An isoleucine sits on a helix of the target, a TetR/AcrR family transcriptional regulator from Corynebacterium, with a proline one turn before it and a lysine immediately after. The starting design, a 94-residue minibinder, laid its first two helices across this site. Nothing was tested at the bench: all structures and binding outcomes were computed.

Target: MTDLTDSTPISSSTEVNASGGRRRSDETRGCILDHARVAFNQRPYSEVSLKEIAADAGVSAPLIIKYFGTKENLYEAQLDFSAVAERIAGMDFNSLGTSLVRVVMESPEDSPNSLIRKLADAGGNRHIVSTLGQVFRAQVVSPVLQRVSSEADELTRAGHGEEVSDAEMRAEAAISMLIGVEMMRRLITQDYFNQADVDTFVDYYGSLVQKVLDGRVGEV

Starting binder: SDRDREEDRELEELAMEVLEAIELSMELDSPEDRREARENILRHVRRRDEAREARGGRGALRSELARRLRDWLADNPDAEPRSRAFARELLREL

This is the structural model for those sequences.
Amino acid sequence: MTDLTDSTPISSSTEVNASGGRRRSDETRGCILDHARVAFNQRPYSEVSLKEIAADAGVSAPLIIKYFGTKENLYEAQLDFSAVAERIAGMDFNSLGTSLVRVVMESPEDSPNSLIRKLADAGGNRHIVSTLGQVFRAQVVSPVLQRVSSEADELTRAGHGEEVSDAEMRAEAAISMLIGVEMMRRLITQDYFNQADVDTFVDYYGSLVQKVLDGRVGEV
Amino acid sequence: SDRDREEDRELEELAMEVLEAIELSMELDSPEDRREARENILRHVRRRDEAREARGGRGALRSELARRLRDWLADNPDAEPRSRAFARELLREL
């Protein structure tokens, strides 16, 4: 069994403030998450150490286990696509396609929200890839589906019921296109994307994604 | 077979992560914290065995951890009593 003993005394960290324990506990948990986010964005999953996260956060490694249980649970907890989720919820549906493509095109190279980068950092670890997929589904795919479904319901109430199409297929296709844009931009044809006008790409790809979201695929 | 070797590798990786969590849990001072850690570990193990079975694999993480805990208890009779108690409690529920 590997020796994971923390050089920092655990009792000091866990007993600091009994009178304000809930507030101190929330702050400590948040601090651990912030440092975990940095570590998991810098190195592949297998290379991230709980001892190193604990040292960076100024806590003991057992305290991380108290709050999160396992390294995998800590990884899941630090995943955060909420900025995309907020954008999806707050944008006008008629411009959702261009808005989502712009988020992808303007995302910095070191973005914590890059699915492609996080997939690469999983290093073929099947249970981490599965966790990443589950969180991405919950925080990105499901909100898009909800927007498409809500729009379809409004069209039905306005007398366009015969125009209802498979919201799941539309959401799935739109997300597939966004992932493809990210992969081409970050990995496959970087030089082409780096030289092109961002507004031109957003207009082109955004109109295609919007057409899928609207259920207009296959119209002449 | 290549499929069996890949499943064994995944099992080993899962077991090593859980063993790390067990070792760190033994260092928790509070009985409440150790109980929570034990419950989180059991939930995680169950979740991982279920996921492996859903893919047509074997849910062997429980039995592998139980085997390693039994070996550890046998090999470490002089380990700290609360560490041994944690291992025995966990073993009982695996």

Each design added mutations to the incumbent, the best binder up to that point. Mutated positions always belong to the binder.

## Design 1

L24A, E27Q and L28I changed residues that all lay against target P62, with L24 also touching target A61 and I65. Predicted affinity decreased sharply, and no reliable pose emerged. Shortening L24 may have emptied a hydrophobic contact, though the mutations were not separated.

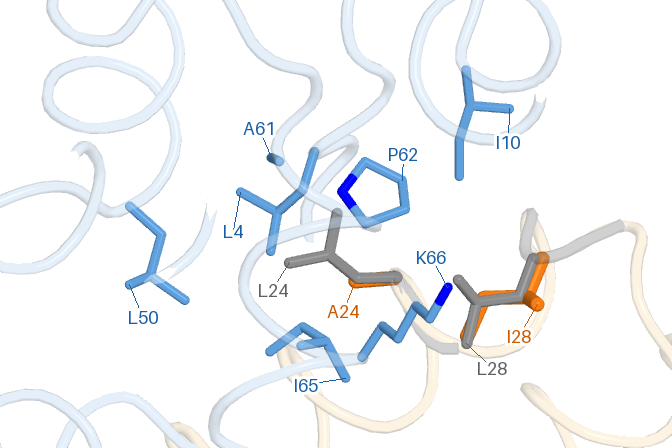
L24A and L28I overlaid on the earlier pose near target A61, P62 and I65, with old side chains gray, new ones orange and target residues blue. Here and below, any dashes link polar atoms that lie close in one sampled model; the description keeps to bonds found in a majority of the models.

## Design 2

L24R replaced the same leucine, R47H altered a salt-bridge partner of target E76, and R48K changed a residue grazing target E72 and H127. This was a far poorer predicted binder, with no dependable placement. Charge on a nonpolar patch or loss of the salt bridge could have been responsible.

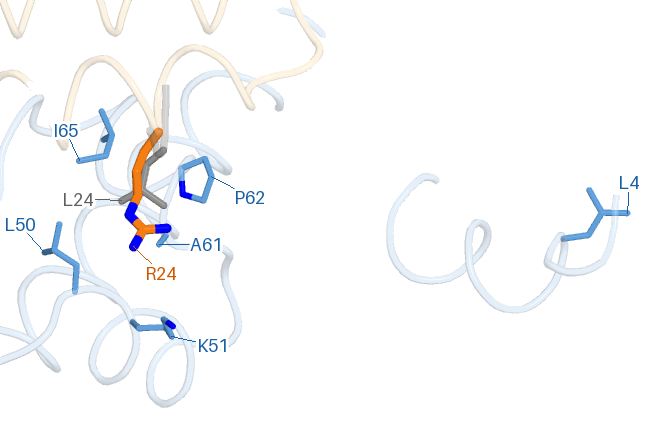
L24R near target L50, A61, P62 and I65.

## Design 3

L28R alone changed the loop leucine resting on target P62. The predicted loss was large and the pose uncertain. Arginine's charged tip probably suited the proline ring less well than a compact hydrocarbon did.

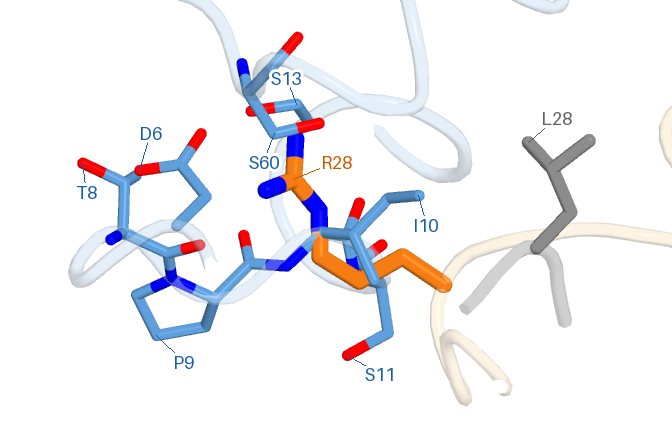
L28R overlaid on the earlier pose near target P9, I10 and S60.

## Design 4

M16A shortened a first-helix residue with no consistent target contact. The design ranked higher and became the incumbent. A16 had no steady partner either, although binder E7 gained a salt bridge to target R126. The contacts offered no direct explanation.

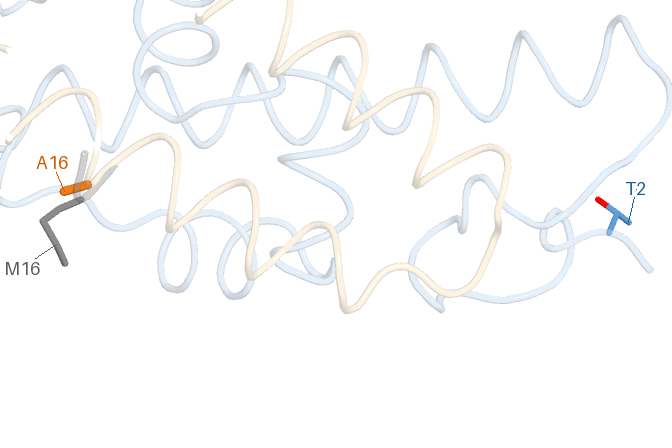
M16A with target T2.

## Design 5

A21G, S25A and R48F came together. A21 had packed on target I65 and T70, S25 had brushed I65, and R48 had formed a salt bridge with target E72. Predicted affinity increased, and all three were carried forward.

G21 only skimmed target I65, but binder A25 and A37 now packed on it, while F48 met target H127. Closer nonpolar packing plausibly outweighed the lost salt bridges, including that of binder E7.

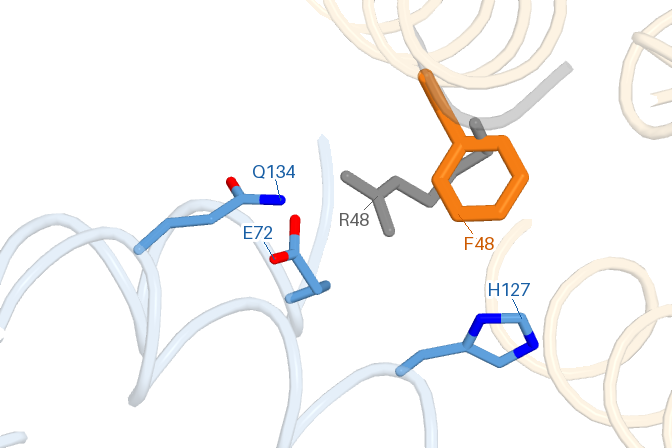
R48F near target E72, H127 and Q134.

## Design 6

G21F, D33Q and N40F replaced, respectively, a glancing contact with target I65, a salt bridge to target K66 and a hydrogen bond to the K66 backbone. The design ranked far lower and could not be placed reliably. The rings may have crowded the interface, and glutamine lacked the charge to pair with lysine.

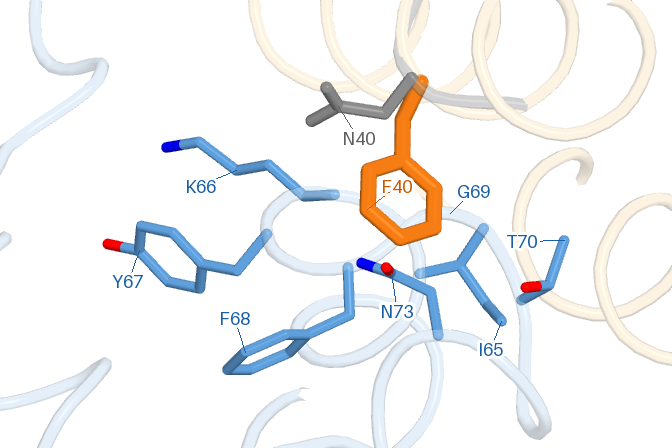
N40F overlaid on the earlier pose near target K66, Y67 and N73.

## Design 7

E17W changed a residue hydrogen-bonded to target Y45 and packed on target K71; A37D changed one against target I65. A steep predicted loss followed, without a trustworthy pose. Burying aspartate beside isoleucine was a plausible cause, as was tryptophan's bulk.

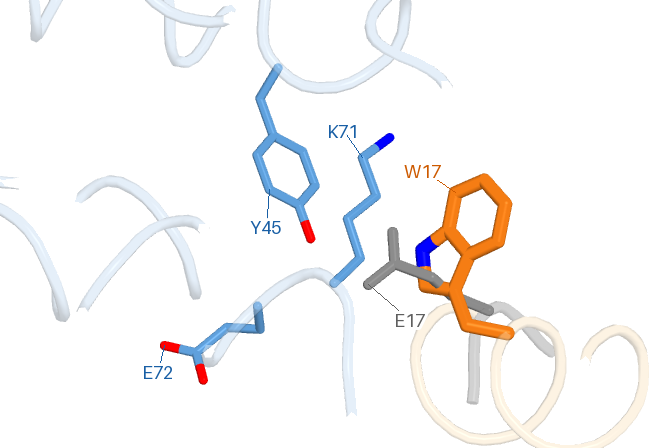
E17W overlaid on the earlier pose near target Y45, K71 and E72.

## Design 8

L24M, E32L and H44T were combined. L24 had touched target A61 and I65, H44 had touched target T70 and N73, and E32 had no regular partner. The result was a poorer predicted binder. M24 spread over target L50, K51, P62 and I65, L32 found no steady contact, and T44 kept only T70. Reduced coverage at position 44 may have contributed.

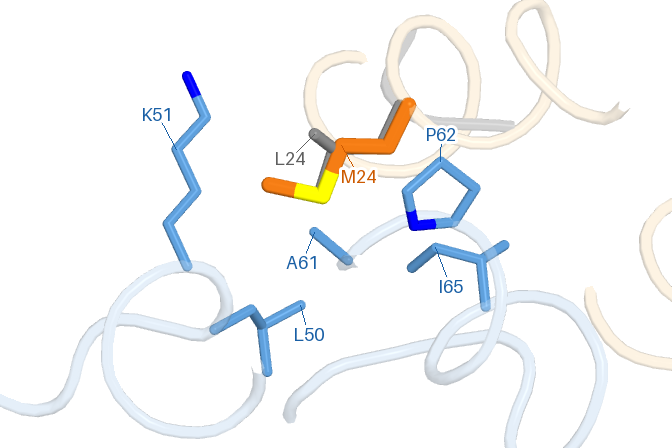
L24M among target L50, K51, A61, P62 and I65.

## Design 9

E17S shortened the glutamate against target Y45 and K71, and H44F replaced the histidine on target T70 and N73. This was a better predicted binder and took over as incumbent.

S17 hydrogen-bonded to target E72, which binder L14 now also touched, and F44 spanned target T70, E72, N73 and H127. Broader ring packing and removal of an acid near E72 could both have helped.

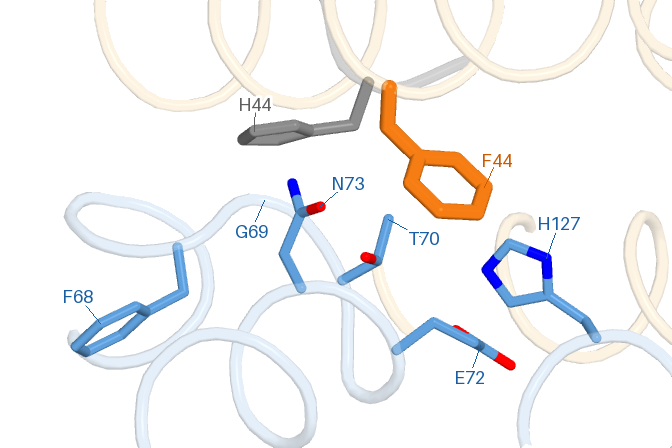
H44F among target T70, E72, N73 and H127.

## Design 10

I41K changed a second-helix isoleucine packed on target I65 and G69. Predicted affinity fell steeply. K41 hydrogen-bonded to the G69 backbone and touched target T70, but it left I65, as did binder A25 and A37. The new bond apparently could not repay the disruption of this hydrophobic cluster.

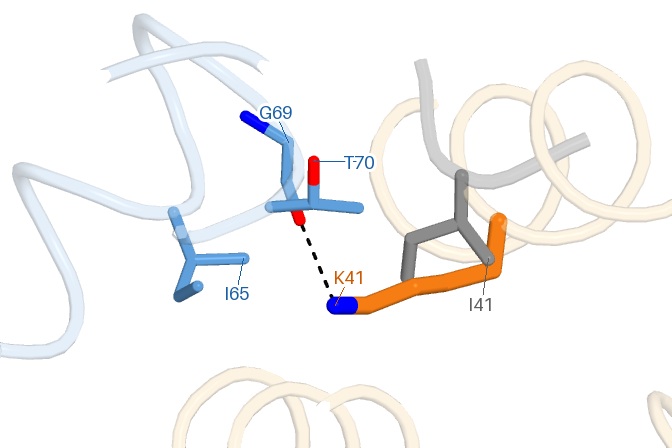
I41K near target I65, G69 and T70.

## Design 11

S17R, D33E and F44H altered the hydrogen bond to target E72, the salt bridge to target K66 and the ring spanning target T70 to H127. The design ranked lower. R17 formed a salt bridge with E72 and E33 kept the one with K66, but H44 touched only target N73. Lost ring packing seemed the likeliest cost.

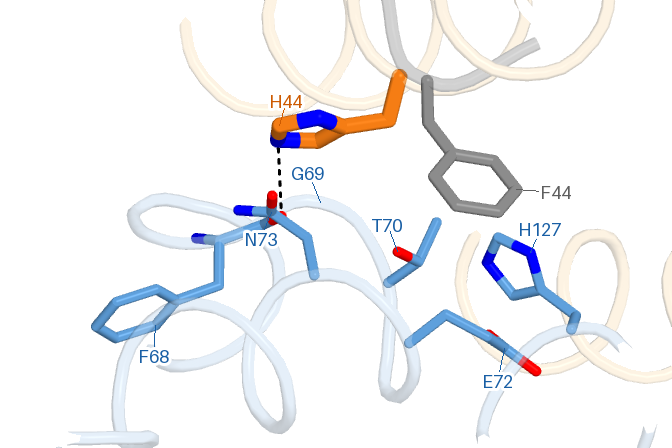
F44H near target T70, E72, N73 and H127.

## Design 12

E6G removed a side chain grazing target R126, and E10D shortened one salt-bridged to it. Predicted affinity was essentially unchanged, so the incumbent stayed. G6 had no steady contact, while D10 preserved the bridge, suggesting that either acid could reach.

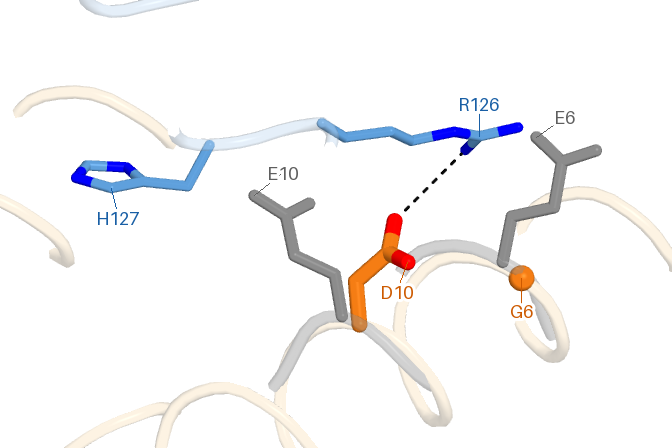
E10D and E6G near target R126 and H127.

## Design 13

E36Q neutralized a residue lying against target K66. It ranked level with the incumbent and was not kept. Q36 packed on the same lysine, so the charge seemed dispensable.

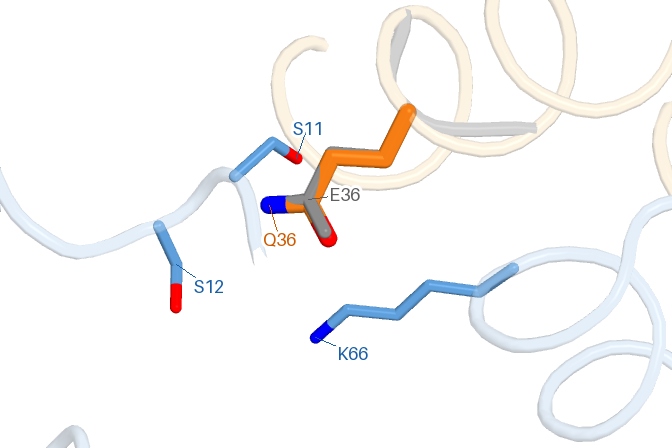
E36Q near target S11, S12 and K66, with the earlier binder overlaid on the new pose.

## Design 14

E10M, E27D and F44Y changed the salt bridge to target R126, a contact with target P62 and the ring reaching target H127. There was no clear predicted gain or loss, and the incumbent remained. M10 packed on R126 and H127, D27 scarcely reached P62, and Y44 hydrogen-bonded to H127 while still covering target T70, E72 and N73. Tyrosine seemed an adequate substitute, though opposing effects could have cancelled.

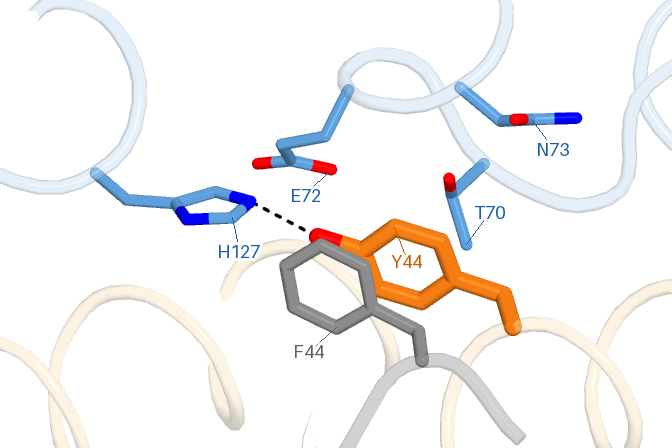
F44Y among target T70, E72, N73 and H127.

## Design 15

E10R, A25S and L28I changed residues touching target R126, I65 and P62, respectively. The design was a much poorer predicted binder. R10 lay against R126 without a salt bridge, S25 barely reached I65, and I28 still met P62. Repulsion between arginines and looser packing on I65 were both plausible, and the isoleucine could not be ruled out.

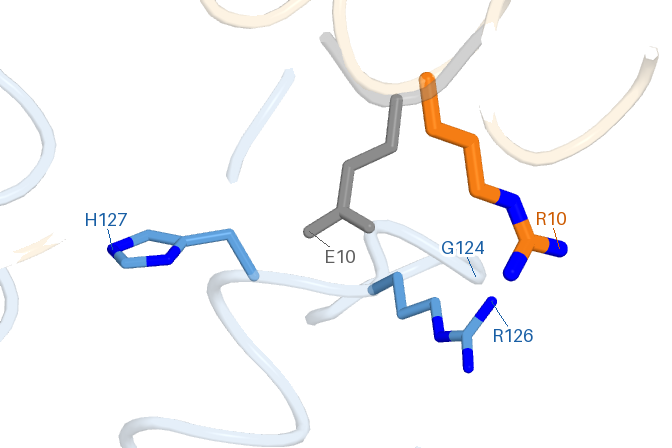
E10R near target G124, R126 and H127.

## Design 16

E36Y put a ring in place of the glutamate on target K66. Predicted affinity held steady, and the mutation was set aside. Y36 also packed on K66, consistent with a permissive position.

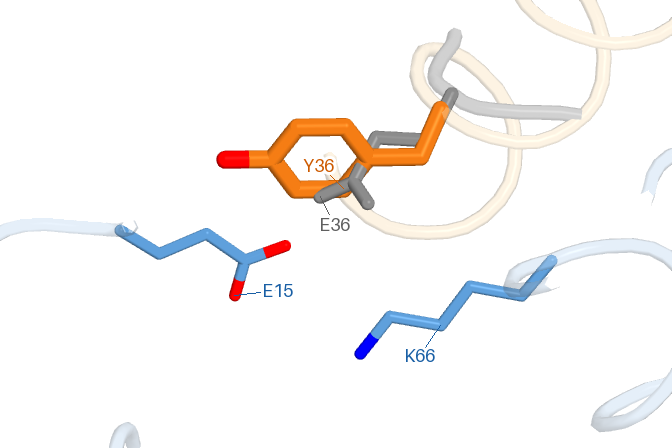
E36Y near target E15 and K66.

## Design 17

E10D shortened the acid paired with target R126, and F44L replaced the ring on target T70, E72, N73 and H127. Predicted affinity decreased. D10 kept its bridge, but L44 missed H127, and binder A25 and I41 came off target I65. Since E10D was tolerated in design 12, F44L was the likelier cause.

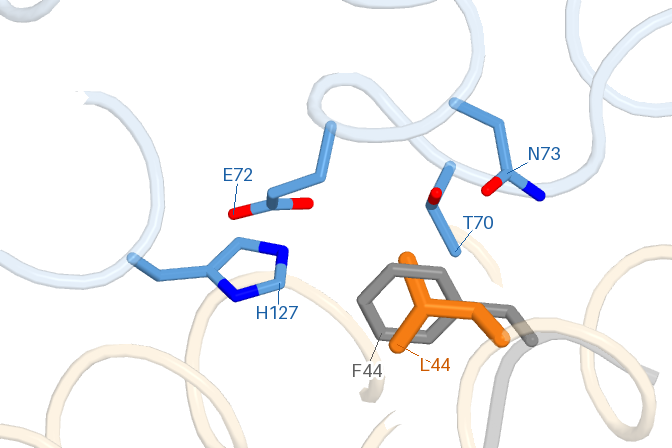
F44L near target T70, E72, N73 and H127.

## Design 18

E6D and E10A changed the acids that respectively brushed and salt-bridged target R126. The design ranked about even with the incumbent, which stayed. D6 still grazed R126 and A10 packed on it without a bridge, suggesting that this charge pair added little.

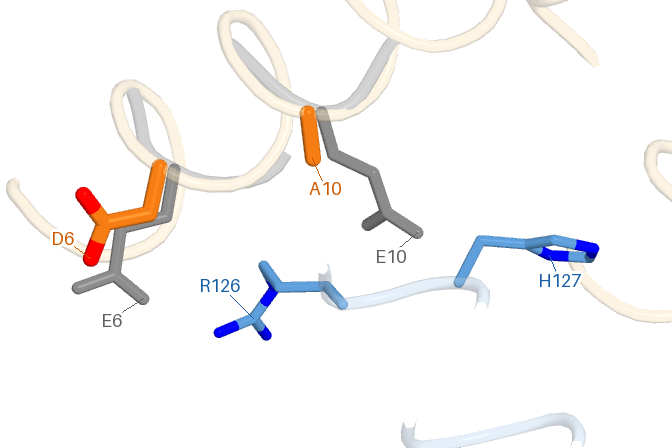
E10A and E6D near target R126 and H127.

## The final binder

Design 9 was the best overall, carrying M16A, E17S, A21G, S25A, H44F and R48F. It was a far better predicted binder than the start, with a confidently modelled interface.

Final binder: SDRDREEDRELEELAASVLEGIELAMELDSPEDRREARENILRFVRRFDEAREARGGRGALRSELARRLRDWLADNPDAEPRSRAFARELLREL

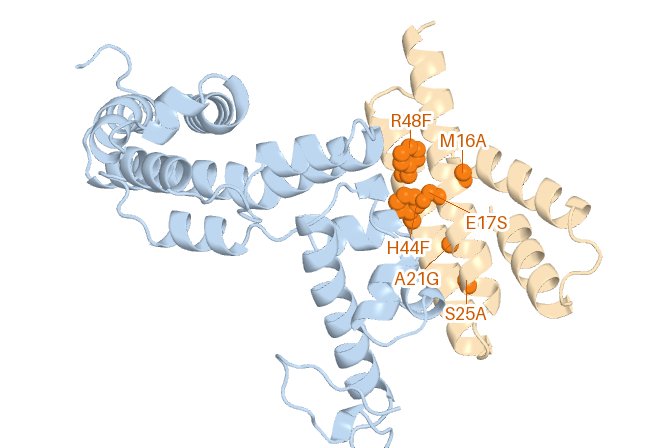
The final complex, with the target pale blue, the binder pale orange and side chains that differ from the start as orange spheres.

## What the target wants

The predictions favored nonpolar cover for target A61, P62 and I65: leucines at binder 24 and 28, isoleucine at 41, and small residues at 21, 25 and 37. They also favored phenylalanine or tyrosine at binder 44, across target T70, E72 and N73, with binder F48 against target H127.

Around this core, the best design paired binder S17 with target E72, binder D33 with target K66, binder N40 with the target backbone, and binder R47 with target E76, although none was tested alone. Binder positions 6, 10 and 36 tolerated varied side chains.

The clearest things to avoid were the positive charges tried at binder 28 and 41, each a large predicted loss by itself. Combined mutations also argued, less directly, against charge at 24 or 37, bulk at 17, 21 or 40, arginine at 10, and smaller side chains at 44.